Target, a (2Fe-2S) ferredoxin domain-containing protein from an Armatimonadota bacterium: MVDVRVCVGSSCHLRGGAKTLKLLHTLINDAGVQGQVSLRADLCLASCLGAPNVLVDGEPFGGVTPDRAEDFFRERILPKVRNGVGAGDRLD

Starting binder, a 116-residue nanobody (VHH): QLQLVESGGGLVQAGGSLRLSCTASGSADRMGWFRQGPGKEREFVAVINSDGGRTYYVDSVKGRFTISRDNAKNTLYLQMNSLKSEDTAVYYCAAIYGEDSLEVYWGKGTRVTVSS

The site spans a target strand (L39 to D42), neighboring loops and one face of a helix. Target L43 is central, surrounded by binder F34, V47, A94, I96 and V104. Binder R30 forms a salt bridge with target D42, and binder L102 lies against target H25 and L39. Numbering is sequential along each chain and follows no antibody scheme. None of these binders has been made or assayed; all structures and outcomes are computed.

## Trial 1

The predicted binding outlook for E99->Y with V104->T is negative. Binder E99 only grazes target R40, whereas binder V104 sits against target V8 and L43. The variant has no reliable pose. A hydroxyl may be unwelcome between those nonpolar residues, but the two changes cannot be separated, and the starting design remains the running best.

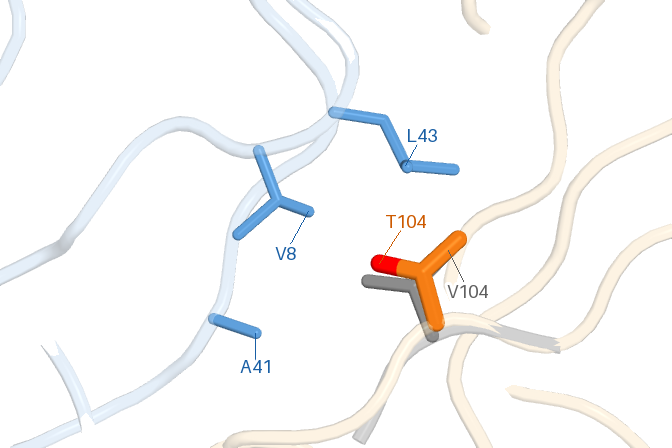
V104->T laid onto the earlier pose, with the old side chain in gray, the new one in orange and target V8, A41 and L43 in blue. The close-ups each come from a single predicted structure, whose polar contacts are dashed; the discussion ignores those that don't recur across predictions.

## Trial 2

L102->D reads as a probable loss in predicted affinity. The leucine covers target H25 and L39, and with aspartate the binder cannot be placed with confidence. A short, charged side chain is presumably a poor cover for this partly nonpolar patch. The change is dropped.

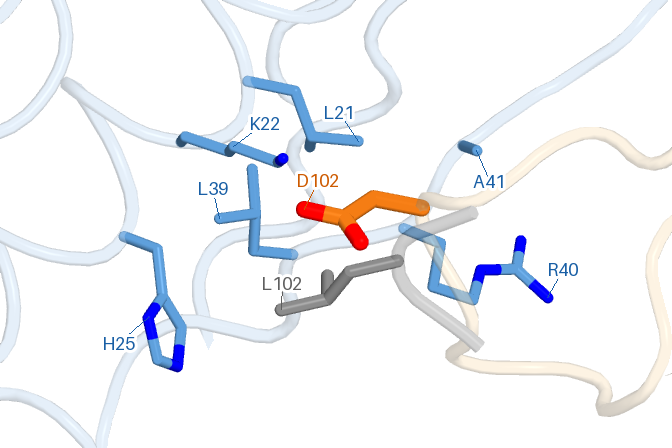
L102->D laid onto the earlier pose, near target L21, H25 and L39.

## Trial 3

The computed effect of S101->L with V104->W on binding is unfavorable. Binder S101 brushes target R40 and A41, and binder V104 meets target V8 and L43; the variant's contacts are uncertain. Tryptophan may be too large for the space at 104, though it is not tested alone. The pair is discarded.

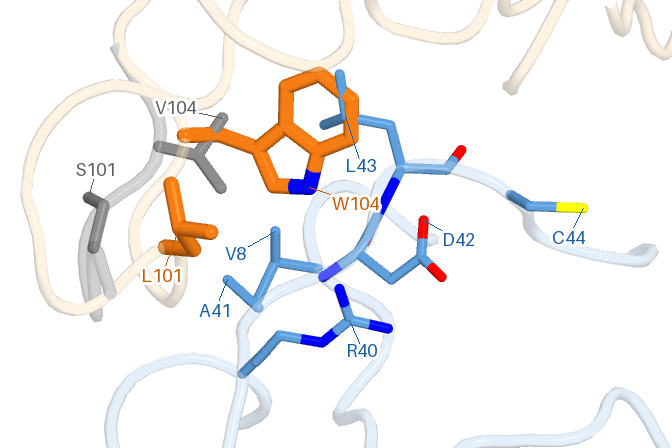
V104->W and S101->L laid onto the earlier pose, near target V8, R40, A41 and L43.

## Trial 4

In summary, G53->S with Y97->D is predicted to be neutral. Neither position keeps a steady contact with the target before or after, which is consistent with the small effect. The running best stays as it is.

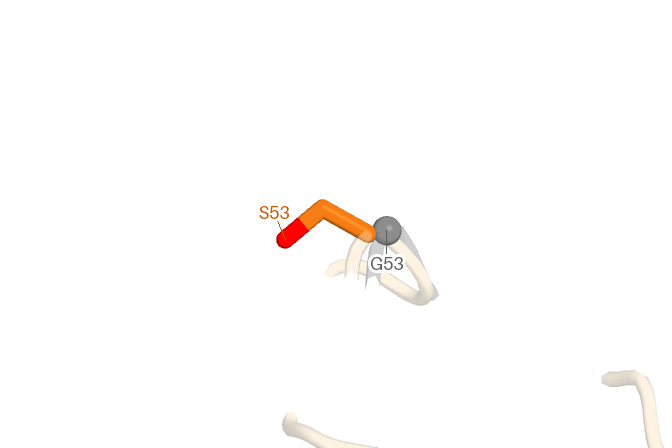
G53->S with the old binder laid onto the new pose and no target residue close enough to draw.

## Trial 5

For R30->I with A94->F, the modelled binding outlook is negative. Isoleucine cannot form the arginine's salt bridge to target D42, and phenylalanine puts a ring where a methyl group already reaches target L43. No dependable pose emerges. Lost polar pairing, crowding or both could be responsible, and neither change is kept.

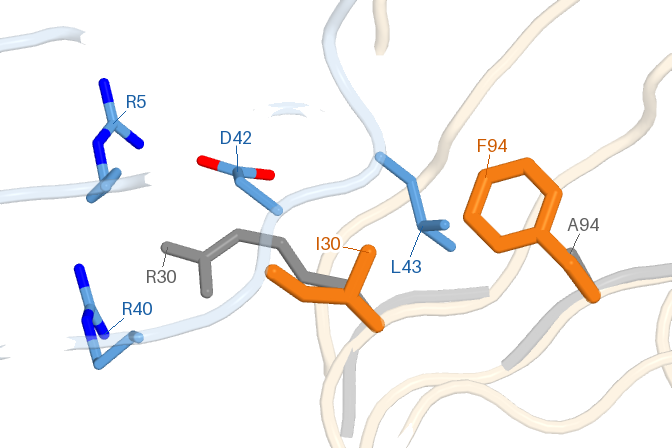
R30->I and A94->F laid onto the earlier pose, near target R40, D42 and L43.

## Trial 6

I96->L probably makes no real difference to predicted affinity. Isoleucine touches target A41, D42 and L43, while leucine retains A41 and L43. The nonpolar contacts seem to be the important ones, and either isomer supplies them. The running best keeps I96.

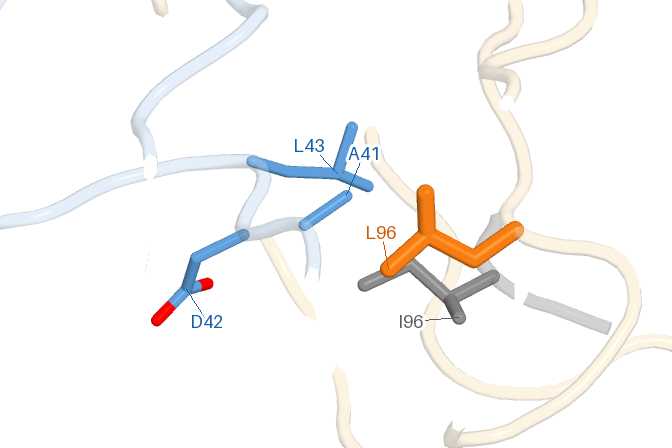
I96->L beside target A41, D42 and L43.

## Trial 7

L102->N has an unfavorable predicted effect on binding. The leucine's packing against target H25 and L39 gives way to an uncertain pose, and the change is dropped. Since asparagine is neutral, charge alone is unlikely to explain trial 2. Both replacements are short and polar and lack the leucine's hydrocarbon surface.

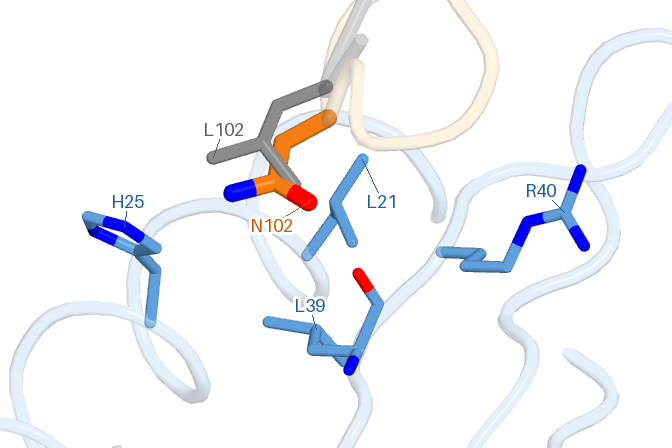
L102->N beside target L21, H25, L39 and R40.

## Trial 8

R30->W with M31->W amounts to a predicted setback. Beforehand, binder R30 pairs with target D42 and binder M31 makes marginal contact with target L43; afterward, the complex is poorly defined. Adjacent tryptophans may be hard to accommodate, and the loss of the partner for D42 may also matter. The starting design is still the running best.

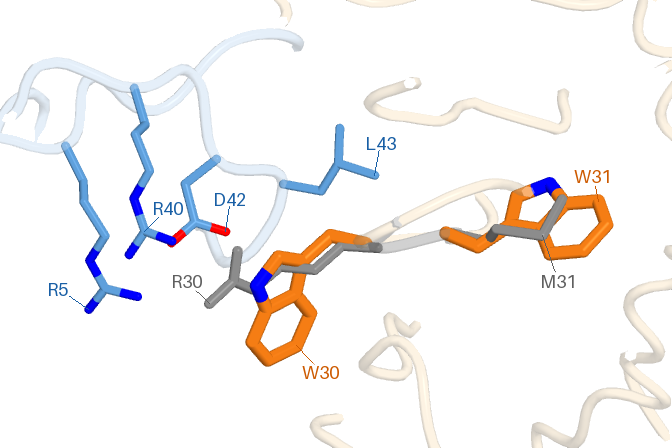
R30->W and M31->W laid onto the earlier pose, near target R40, D42 and L43.

## Trial 9

The predicted binding outlook for G98->R with S101->L is positive. Where serine only skims target R40 and A41, binder L101 rests against R40 and forms a backbone-to-backbone hydrogen bond with A41. Binder W106 also gains contact with target L14. Position 98 has no steady contact either way, so leucine settling the loop against the target strand is a plausible explanation, although no variant isolates it. Both changes enter the running best.

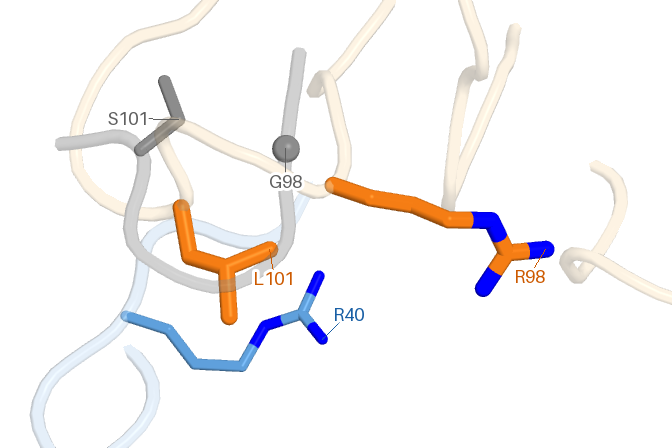
S101->L and G98->R, shown with target R40.

## Trial 10

L101->W reads as a probable loss in modelled affinity. Tryptophan preserves the packing on target R40 and the backbone bond to target A41, but a salt bridge that binder D29 makes with R40 in the running best disappears. The larger ring may disturb that pairing. L101 stays.

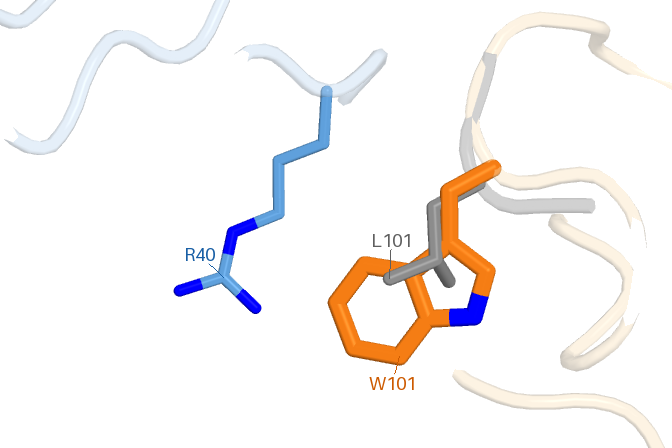
L101->W beside target R40.

## Trial 11

The expected effect of G32->V on binding is strongly unfavorable. The glycine lies just within reach of target L43, and the valine variant yields no trustworthy pose. Having no side chain here probably leaves room for L43, or suits the nanobody's own fold. G32 is retained.

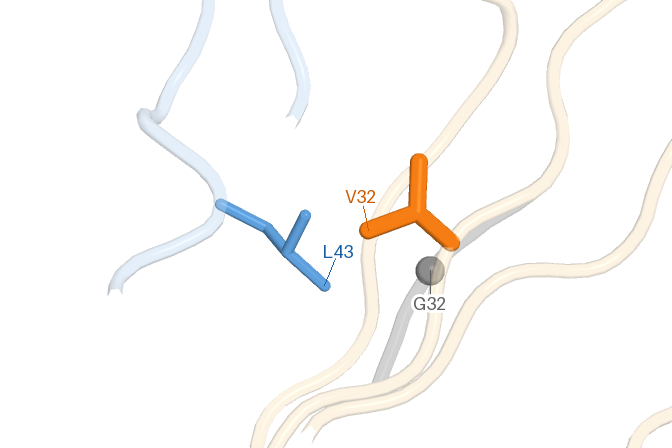
G32->V beside target L43.

## Trial 12

In summary, Y97->D is a predicted improvement, and it joins the running best. Neither side chain contacts the target steadily, although elsewhere binder E41 now touches target C12. The local contacts do not explain the gain. The same change is neutral alongside G53->S in trial 4, so its value may depend on the surrounding sequence, which now includes binder R98 and L101.

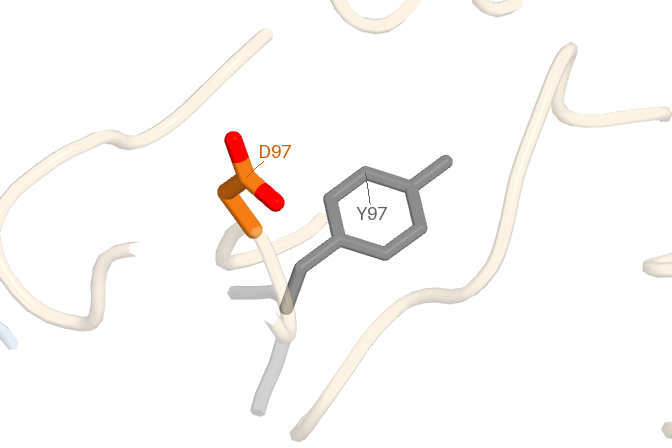
Y97->D, with no target residue close enough to draw.

## Trial 13

For D29->Y with L101->P, the computed binding outlook is strongly negative. Tyrosine trades the salt bridge with target R40 for simple packing, while proline keeps the contact with R40 and the backbone bond to target A41. Binder L102 loses target R40, and binder V104 regains target L43. The missing charge pair and a stiffer loop are both possible causes, and the pair is rejected.

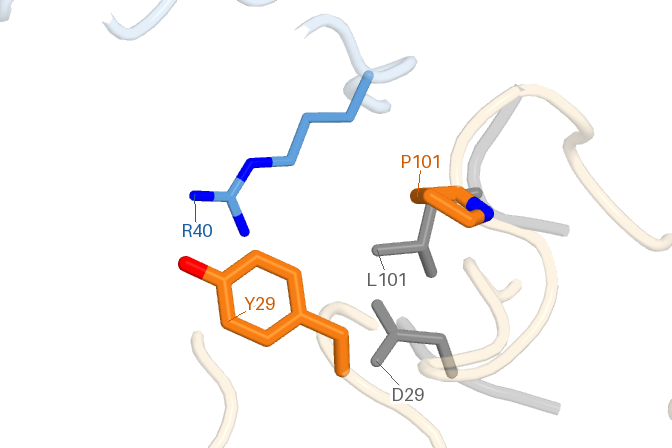
L101->P and D29->Y beside target R40.

## Trial 14

R30->Q with V104->F probably brings a gain in predicted affinity. In place of the salt bridge, glutamine hydrogen-bonds to target D42 and to the backbone of target L43, and also packs against L43. Valine touches only target V8 at this stage, whereas phenylalanine extends to A18 and L21 on the target helix. Both the polar network and the wider hydrophobic coverage could contribute, and the changes are carried forward together.

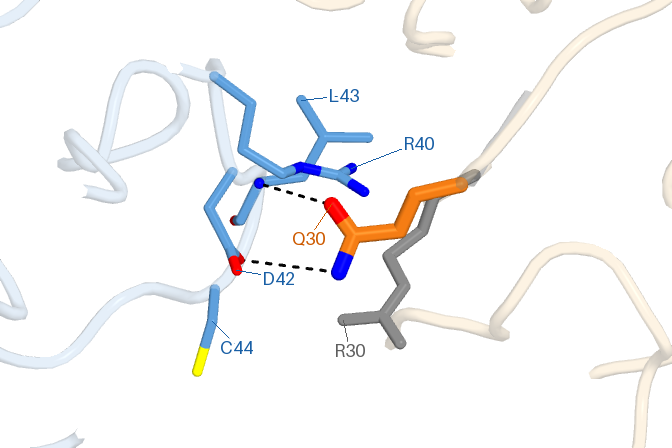
R30->Q beside target R40, D42, L43 and C44.

## Trial 15

Q30->K with L101->W has a strongly unfavorable predicted effect on binding. Lysine restores a salt bridge to target D42 and still touches target L43, but it loses the hydrogen bond to the L43 backbone and brings positive charge near target R5. Tryptophan keeps the leucine's contacts. Because L101->W alone is already a predicted loss in trial 10, the lysine's share is uncertain. Neither change is adopted.

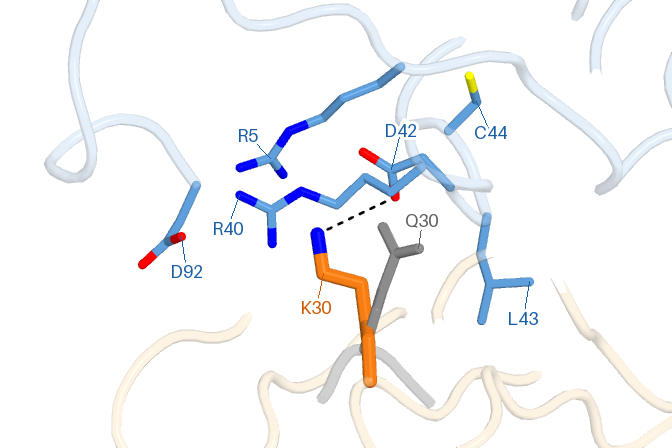
Q30->K among target residues including R5, D42 and L43.

## Trial 16

G32->I with I96->F amounts to a large predicted setback. Binder G32 lightly touches target L43, and binder I96 lies against target A41 and L43; the variant cannot be positioned reliably. Added bulk probably crowds L43, in line with G32->V, though the role of the phenylalanine is unresolved. The running best is unchanged.

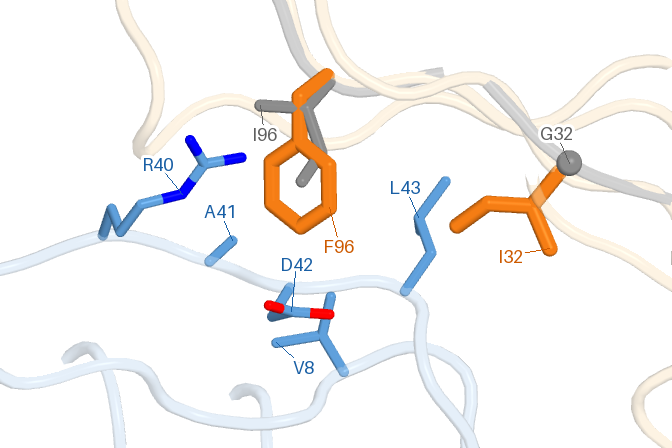
I96->F and G32->I laid onto the earlier pose, near target V8, A41 and L43.

## Trial 17

The modelled binding outlook for L101->Y with L102->Y is strongly negative. Binder Y101 retains the contacts with target R40 and A41. Binder Y102 keeps target H25 and gains target L21, but gives up L39 and R40 on the strand. Neighboring aromatic rings may fit that strand less well than the leucines, which both stay.

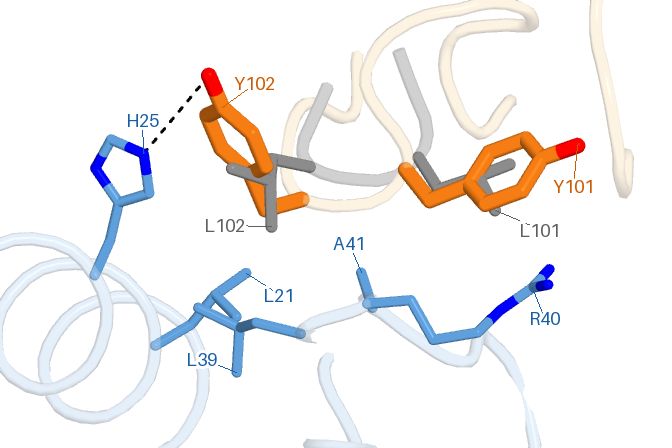
L102->Y and L101->Y beside target L21, H25, L39, R40 and A41.

## Trial 18

Y56->F with L102->R reads as no real difference in predicted affinity. Phenylalanine keeps the tyrosine's contact with target C44 and adds target A46. Arginine still lies against target H25 and L39 and adds a hydrogen bond to H25, but loses target R40; binder F34 also loses target L43. The arginine's long hydrocarbon stem may stand in for leucine, or the two changes may offset each other. Neither is carried forward.

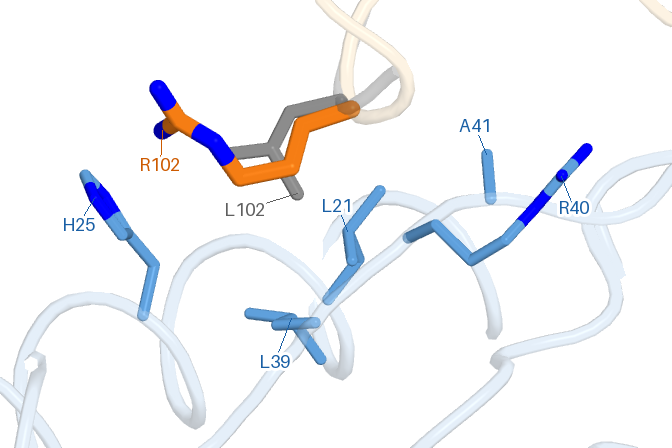
L102->R beside target L21, H25, L39, R40 and A41.

## Final design

The best design overall is the one from trial 14: QLQLVESGGGLVQAGGSLRLSCTASGSADQMGWFRQGPGKEREFVAVINSDGGRTYYVDSVKGRFTISRDNAKNTLYLQMNSLKSEDTAVYYCAAIDREDLLEFYWGKGTRVTVSS

It carries R30->Q, Y97->D, G98->R, S101->L and V104->F. It is predicted to bind far better than the starting design, with moderate confidence in the modelled interface.

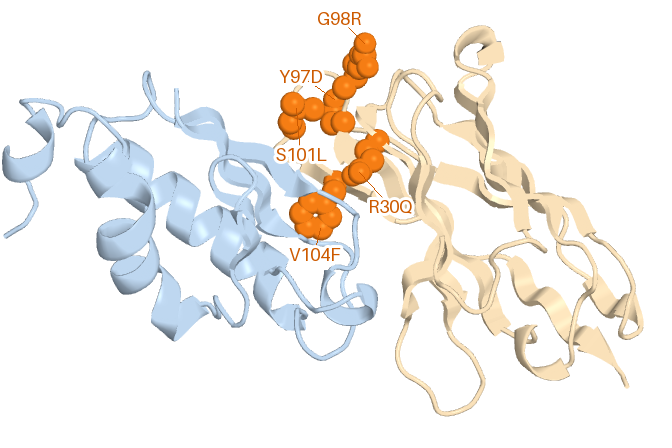
The whole final complex, with the target in pale blue, the binder in pale orange and side chains that differ from the start as orange spheres.

The predictions favor a close-fitting nonpolar cradle for target L43, built from binder F34, V47, A94 and I96, with glycine at 32 and leucine tolerated at 96. Around it, binder F104 spans target V8, A18 and L21, while binder W106 and Y56 cover target G9 and C44, respectively.

Along the target strand, they favor leucines at binder 101 and 102, with the backbone of 101 bonded to target A41. Polar partners complete this edge: binder D29 for target R40, and a neutral amide, binder Q30, for target D42 and the L43 backbone. Support for Q30 and F104 is joint, as it is for R98 and L101, and binder D97 helps without any steady contact of its own.

The predictions disfavor short polar residues at binder 102, tryptophan at 101 and branched side chains at 32. On the weaker evidence of paired changes, they also argue against aromatic rings at 29, 94, 96 or 102, proline or tyrosine at 101, lysine or hydrophobic residues at 30, and threonine or tryptophan at 104.